Let's begin with a phenylalanine. It sits on a helix of our target, the CheY chemotaxis protein or a CheY-like receiver domain from Maribacter, and its ring faces a minibinder of 94 residues. Every structure and outcome we discuss is a computer prediction, and none has been tested at the bench.

Here is the target: MSSVFLVIDDDLVSQFTARYAVEQCSTDTQIYVCESAIEALELLTKLKNEDKPIPDYILLDLVMPEMDGWEFIDQLQNYNANINKIKVFIMSAFTNSKDREKAKQHQFIEGYYEKPLSKNMVQNMIK

And here is the starting binder: PHINGLPLAEAVDRQGSQSLRLIKGDLSLDFQFHPEGDRVEIFAVLRNKVTKEEKDYVFTIPLKDLNRFYDEIEHLFRTGTFDEVRRFLEDYAQ

The predicted pose of the binder on its target:
């Protein structure tokens, strides 16, 4: 059974490190990479319209131009697919107690990890 | 380069992961350096912004070699071609 990951991060190396960590955990994964929240919403709409599997996991950076990660989460909640089946994890370059506490209390956020994403972090996601 | 008054290797060793970016014309070379004990794991993305050609590399070197490594690749990036930079990074990554 393959898992579908969506990485949302505007930083090229952070996109690469996340993909690398996922690939180190399993060879049976499908990985989408979007450099913006807007691109990610367009991808989700496209996957739904084509009856393709939606992501099992979203790895989300909070700090992005135009639409930040919190705005993405708000838009995702308005998305009419089976959002409660998607596990959303925040990836942050800075440990911020306010954002970490907000993430802990949020019903659609499964976890909060400090970048760089590691194999062990991904292993914990898919358990 | 100096990060918060420290050379790169010392910044990685004492302050944790670091990111640096080099830009020359249409080319960019982006790094993340992640400490791994007495070694450093290096992620690099070499990109041509116009053609969208992108090459990524991951490898580990002794932390004591990091300042020299960066000085060499920065000089090559400034003075060399895309192919010369690519080959330099490929030699490290296998």
């Amino acid at each position: 059974m393959s898992s579908v990951f969506l990485v949302i991060d505007d930083d090229l190396v952070s996109q690469f490190t996340a993909r690398y960590a996922v690939e180190q955990c399993s060879t049976d994964t499908q990985i989408y990479v979007c450099e913006s929240a807007i691109e990610a919403l367009e991808l989700l709409t496209k996957l739904k319209n084509e009856d393709k599997p939606i992501p099992d996991y979203i790895l989300l950076d909070l700090v992005m131009p135009e639409m930040d990660g919190w705005e993405f989460i708000d838009q995702l909640q308005n998305y009419n697919a089976n959002i409660n089946k998607i596990k959303v994890f925040i990836m942050s370059a800075f440990t911020n107690s306010k954002d970490r506490e907000k993430a802990k209390q949020h019903q659609f956020i499964e976890g909060y990890y400090e970048k760089p994403l590691s194999k062990n972090m991904v292993q914990n996601m898919i358990k | 380069p100096h990060i918060n008054g420290l050379p790169l290797a010392e910044a990685v060793d004492r302050q944790g992961s670091q990111s640096l970016r080099l830009i020359k014309g249409d080319l960019s070379l982006d790094f993340q350096f992640h400490p791994e004990g007495d070694r450093v794991e290096i992620f690099a993305v070499l990109r041509n912004k116009v053609t969208k050609e992108e090459k990524d590399y991951v490898f580990t070197i002794p932390l004591k070699d990091l300042n020299r490594f960066y000085d060499e690749i920065e000089h090559l990036f400034r003075t060399g071609t895309f192919d010369e930079v690519r080959r330099f990074l490929e030699d490290y990554a296998q």

That phenylalanine is the target's Phe16, with Leu12, Val13, Thr17, Arg19 and Tyr20 as helical neighbours and Pro116 in a nearby loop. The binder meets them with three strands. On strand 2, Gln32 lies against the target's Val13 and hydrogen bonds to Asp11 and Ser14, while the binder's His34 rests on Pro116. On strand 3, Phe43 covers Phe16, Thr17 and Tyr20; Val45 meets Leu12, Val13 and Phe16; and Arg47 leans on Leu12. On strand 4, Val58 touches Phe16 and Tyr20, and Asp56 touches Phe16 and forms a salt bridge with Arg19.

We compare each mutant with the best design so far, which I'll call the parent sequence.

## Mutant 1: Q18F

Adding Q18F to the binder should make little difference to predicted binding. Position 18 is on strand 1, where neither glutamine nor phenylalanine keeps a lasting contact with the target. Elsewhere, the binder's Ser17 and Asp30 pick up the target's Pro116 and Val13, while Gln32 drops both hydrogen bonds. An aromatic ring apparently offers little when it has nothing to lie against, and we keep the starting design.

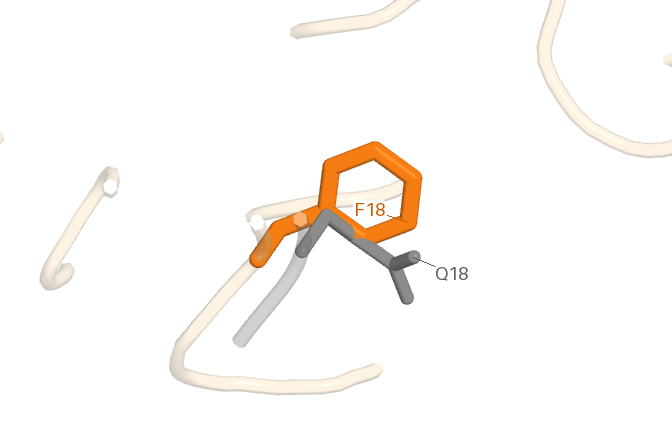
The Q18F replacement, old side chain in gray and new in orange; target residues, blue in these close-ups, are too distant to appear here. Here and below, any dashes link polar atoms that lie close in one sampled model; only those that persist from model to model count as bonds in the text.

## Mutant 2: S17Y/Q32M

For S17Y/Q32M, the prediction is a binder that holds the target about as before. The binder's loop residue Ser17 only grazes the target's Pro116, whereas tyrosine lies against both Lys115 and Pro116. Methionine at binder position 32 gives up the hydrogen bonds, keeps Val13, and adds Thr17 and Pro116. The new packing may offset the lost polar contacts, but we can't separate the two replacements. Neither is kept.

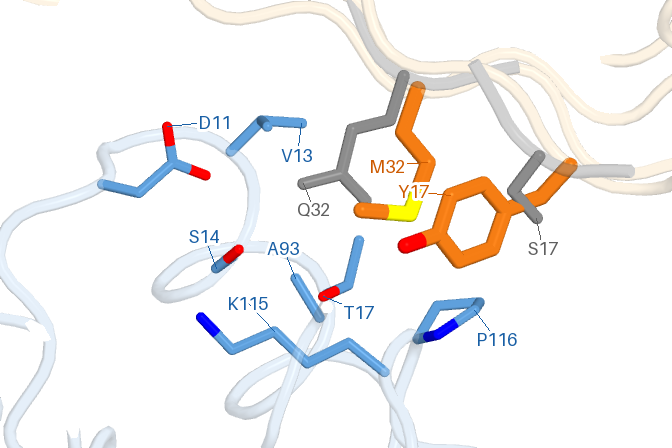
S17Y/Q32M, with target residues including Asp11, Val13, Ser14, Thr17, Lys115 and Pro116.

## Mutant 3: F31V/F43L

In the F31V/F43L mutant, the binder's predicted hold on the target is far weaker. Its Phe31, on strand 2, only brushes the target's Val13, while Phe43 spans Phe16, Thr17 and Tyr20. With both rings gone, the binder can't be placed reliably, so we have no new contacts to inspect. You might suspect position 43, but this pair alone can't settle that. We discard it.

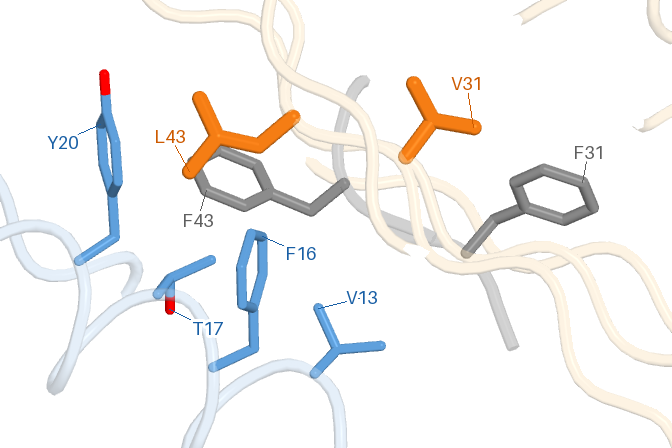
F31V/F43L beside the target's Val13, Phe16, Thr17 and Tyr20.

## Mutant 4: E54P/D56S

The computed verdict on E54P/D56S is that binding stays about level. Both positions are on the binder's strand 4. Proline loses Glu54's faint contact with the target's Leu12. Serine stays against Phe16 but has no charge to pair with Arg19, and the hydrogen bond from the binder's Gln32 to Asp11 also goes. This suggests that neither polar link is essential. The parent sequence stays.

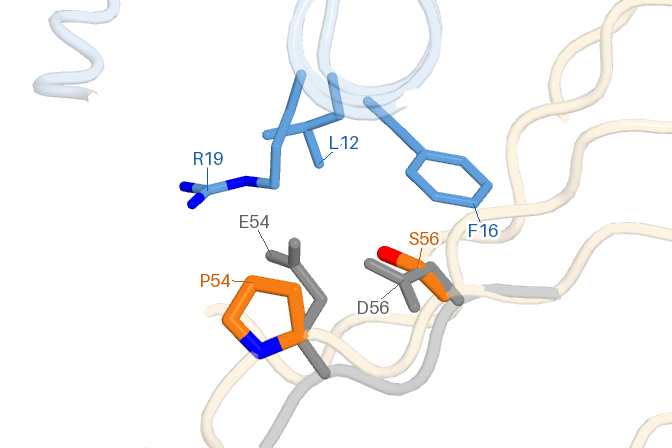
E54P/D56S with the target's Leu12, Phe16 and Arg19.

## Mutant 5: Q32S/F43S

The Q32S/F43S mutant is expected to bind far less tightly than the parent sequence. Serine is probably too short to reach the target's Asp11 and Ser14 as Gln32 does, and it offers little to cover Phe16 and Tyr20 in place of Phe43. No trustworthy arrangement of the complex emerges. Either replacement could be responsible, and we drop both.

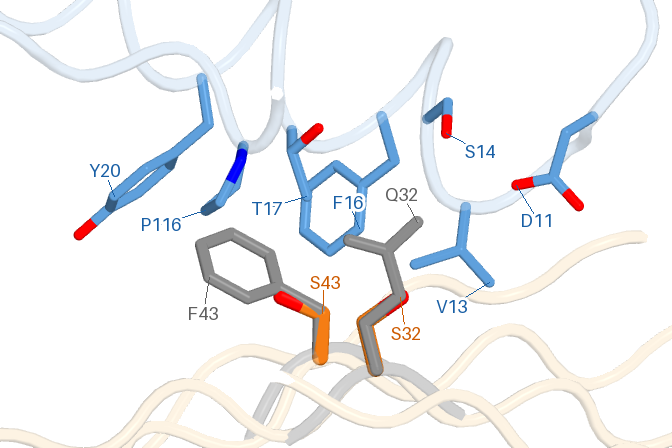
Q32S/F43S laid onto the parent's pose, with target residues including Asp11, Ser14, Phe16 and Tyr20.

## Mutant 6: F43G

Putting F43G alone into the binder is predicted to make binding much weaker. Glycine removes the whole side chain that lies across the target's Phe16, Thr17 and Tyr20, and the binder's position becomes uncertain. Lost packing is a likely reason, although glycine can also destabilize a strand. We keep Phe43.

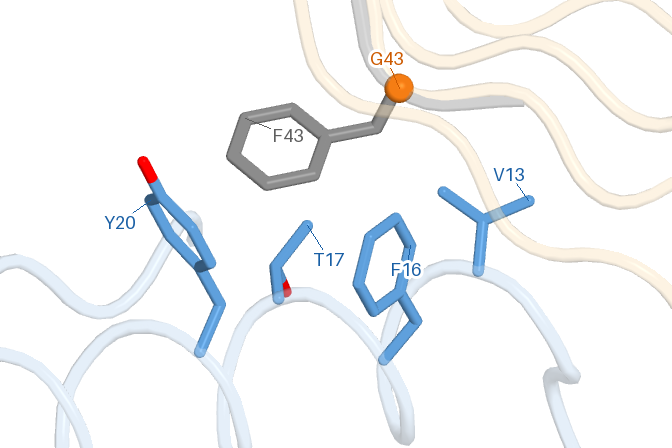
F43G superimposed on the parent's pose, near the target's Val13, Phe16, Thr17 and Tyr20.

## Mutant 7: F43L

For F43L by itself, the prediction reads as much worse binding. Leucine is hydrophobic and fairly large, yet it yields no dependable complex either. So a greasy side chain seems insufficient at binder position 43: the target's Phe16 and Tyr20 probably favor the reach and flat face of a ring. This replacement would be enough to account for the F31V/F43L result, and we leave it behind.

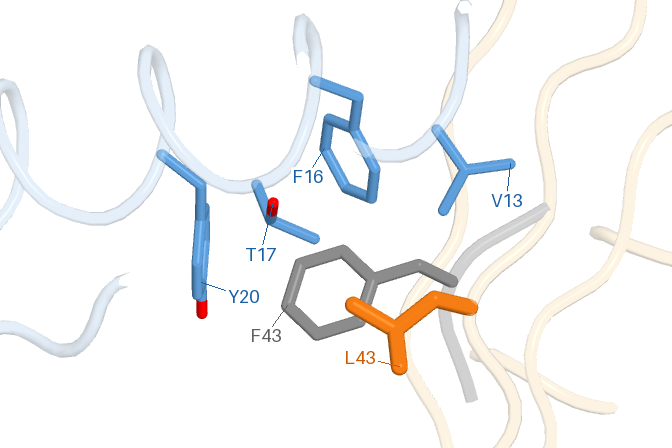
F43L next to the target's Val13, Phe16, Thr17 and Tyr20.

## Mutant 8: Y57V

With Y57V, the binder's modelled grip on the target is stronger. Tyrosine and valine at this strand 4 position both just skim the target's Phe16, and the binder's Gln32 loses its hydrogen bond to Asp11, so the contacts don't explain the gain. Valine favors strands and might steady the one carrying Asp56 and Val58, but that is conjecture. Y57V joins the parent sequence.

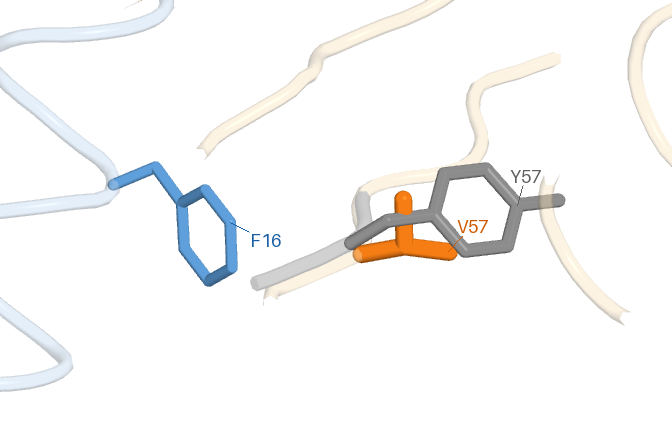
Y57V with the target's Phe16.

## Mutant 9: Q32P

For Q32P, the verdict is that predicted binding worsens sharply. In the parent sequence, Gln32 lies on the target's Val13 and hydrogen bonds to Ser14; with proline, there is no convincing docked structure. Methionine is tolerated here alongside S17Y, so I suspect the backbone. Proline lacks the amide hydrogen used in strand pairing and may distort strand 2. Gln32 stays.

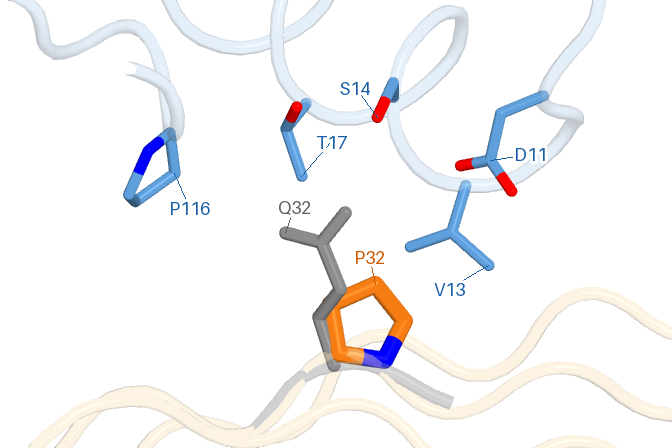
Q32P laid onto the parent's pose, with the target's Asp11, Val13, Ser14, Thr17 and Pro116.

## Mutant 10: A44V/V50E

The A44V/V50E mutant is expected to bind about as well as the parent sequence. Binder position 44 has only a glancing contact with the target's Phe16, before and after. Side chains alternate faces along a strand, so it probably points away from the surface formed by Phe43 and Val45. Position 50, in a loop, makes no persistent contact either way. We take neither forward.

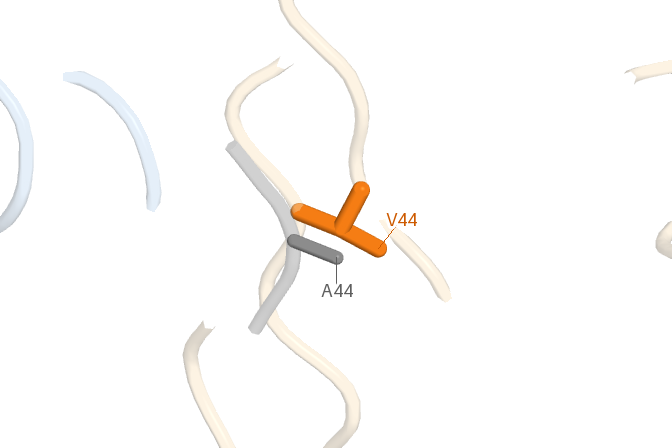
The A44V replacement, with no target residue near enough to draw.

## Mutant 11: E54Q

Introducing E54Q should make the modelled binding tighter. Glutamate and glutamine at this strand 4 position both hardly reach the target's Leu12, so the contacts give us no explanation. Removing a negative charge might ease repulsion from acidic target residues. However, E54P/D56S removes that charge too, without a gain, so glutamine's fit to a strand may also matter. We carry E54Q forward with Y57V.

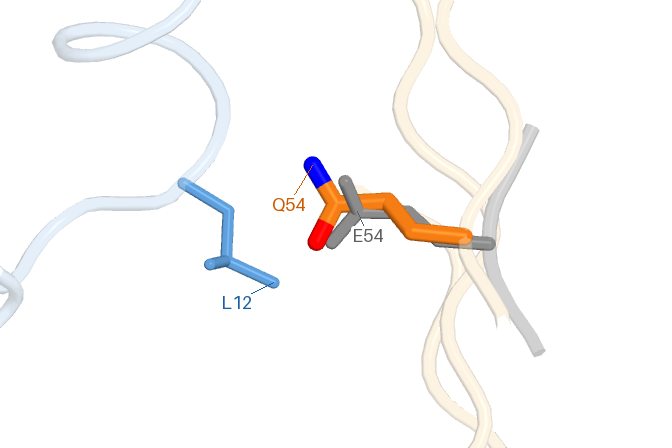
E54Q beside the target's Leu12.

## Mutant 12: F43L

On the updated parent sequence, F43L is predicted to make the binder hold the target far worse. Phe43 still covers the target's Phe16, Thr17 and Tyr20, and leucine again leaves the binder without a reliable placement. The two strand 4 replacements apparently can't make up for the ring, so it remains.

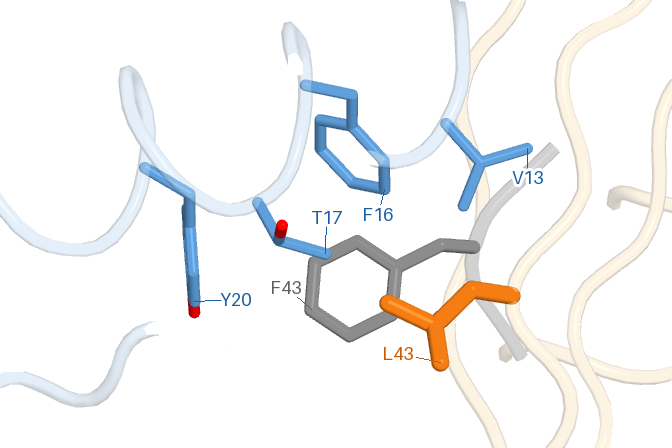
F43L among the target's Val13, Phe16, Thr17 and Tyr20.

## Mutant 13: V45F

In the V45F mutant, the computed hold on the target is much weaker. The binder's Val45 nestles among the target's Leu12, Val13 and Phe16, and phenylalanine gives no credible complex. The likely reason is crowding in a space that suits a small, branched side chain. Notice that the ring favored at position 43 fares badly just two residues along. We retain valine.

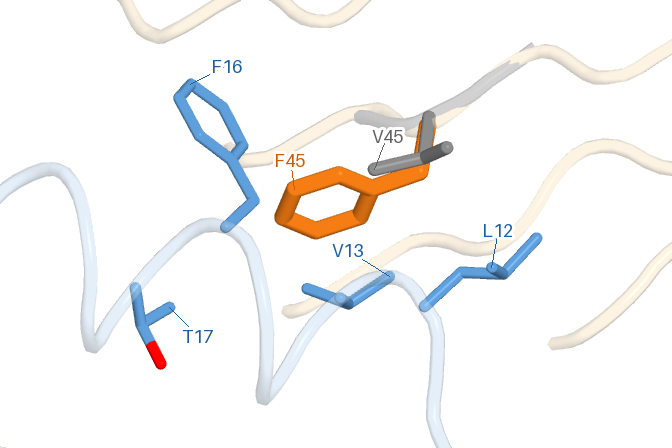
V45F superimposed on the parent's pose, with the target's Leu12, Val13, Phe16 and Thr17.

## Mutant 14: D56E

The verdict on D56E is that predicted binding holds roughly steady. In the model of the current parent sequence, Asp56 touches the target's Phe16 but lacks the salt bridge to Arg19. The longer glutamate makes both contacts, to no clear benefit, perhaps because water competes for such charges. That agrees with E54P/D56S, and Asp56 stays.

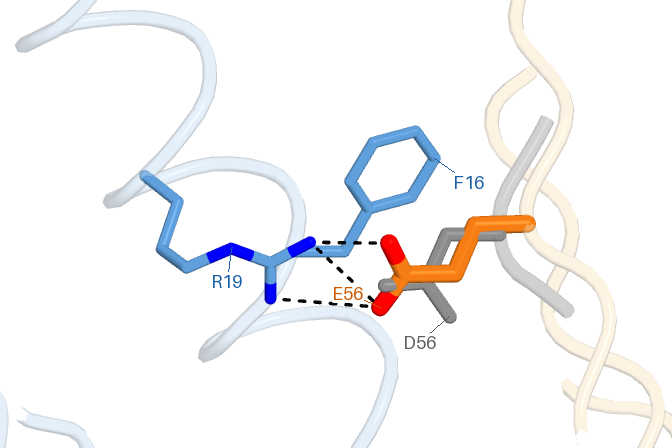
D56E with the target's Phe16 and Arg19.

## Mutant 15: D30G/H34I

The D30G/H34I mutant is expected to bind far more tightly than the parent sequence. Both replacements are on strand 2. Asp30 presses a charged side chain against the target's nonpolar Val13, which glycine scarcely touches. Isoleucine keeps His34's contact with the target's Pro116, now with a wholly nonpolar surface.

Their binder neighbours adjust as well: Ser17 settles on Pro116, and Gln32 leaves Val13 and Ser14 for Thr17 and Pro116. Removing an awkward charge, matching the proline better, or both could explain the gain, so the credit goes to the pair. Both enter the parent sequence.

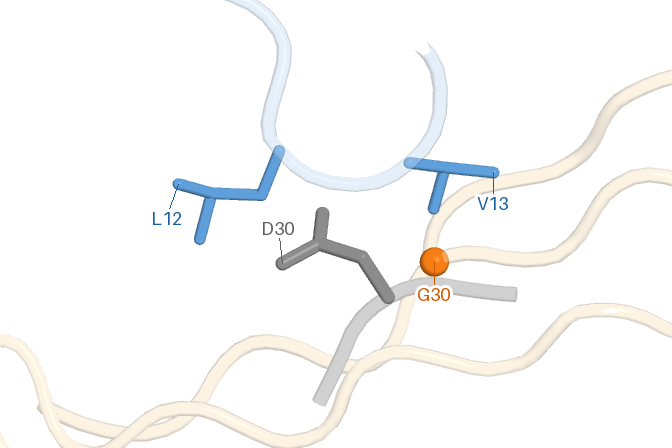
The D30G replacement beside the target's Leu12 and Val13.

## Mutant 16: E72D

Adding E72D should leave predicted binding much the same. This position is on the binder's second helix, and neither side chain holds any regular contact with the target. Shortening it while keeping the charge presumably changes little at the interface, and we keep Glu72.

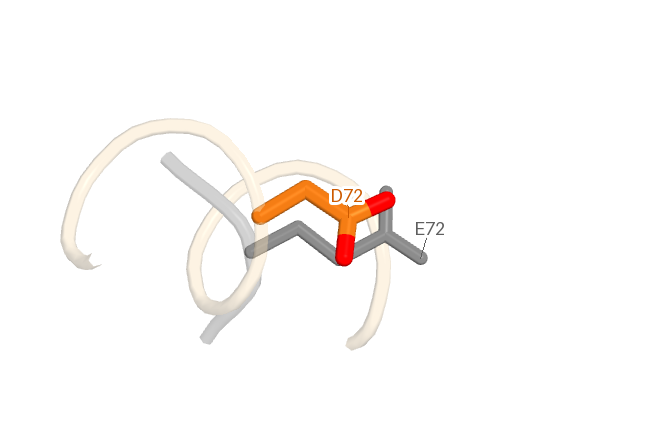
E72D, with no target residue close enough to show.

## What the target asks of a binder

The best design of the series carries D30G/H34I/E54Q/Y57V. It is predicted to bind far better than the start, and its interface is modelled with confidence.

Here is its sequence: PHINGLPLAEAVDRQGSQSLRLIKGDLSLGFQFIPEGDRVEIFAVLRNKVTKEQKDVVFTIPLKDLNRFYDEIEHLFRTGTFDEVRRFLEDYAQ

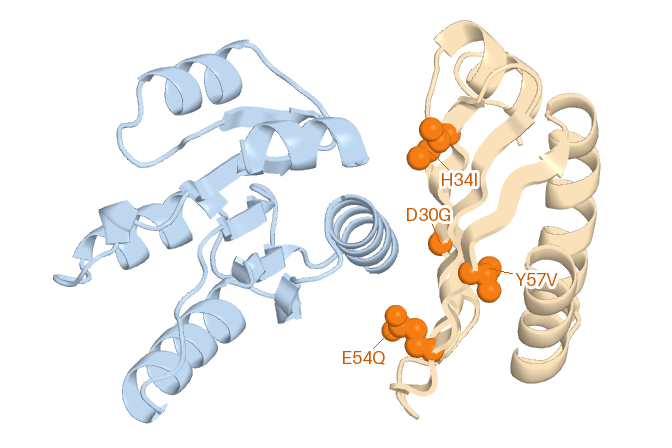
The whole final complex, with the target in pale blue, the binder in pale orange, and side chains that differ from the start as orange spheres.

So let's return to the target's Phe16. The predictions favor a hydrophobic strand surface fitted around it: phenylalanine at binder position 43, reaching Thr17 and Tyr20, and a compact valine at 45, beside Leu12 and Val13. The binder's Val58 adds cover over Phe16 and Tyr20, and its Arg47 lies on Leu12 and pairs with the target's Glu35, though no mutant tests either position.

On strand 2, the predictions favor glycine at 30 together with isoleucine at 34, with the binder's Ser17, Gln32 and Ile34 gathered around the target's Pro116. On strand 4, they prefer neutral glutamine at 54 and valine at 57, for reasons the contacts don't reveal. Position 56 accepts either acidic side chain, and its salt bridge appears optional.

What they disfavor is trading the ring at 43 for something smaller, even leucine, putting a bulky ring at 45, or interrupting strand 2 with proline at 32.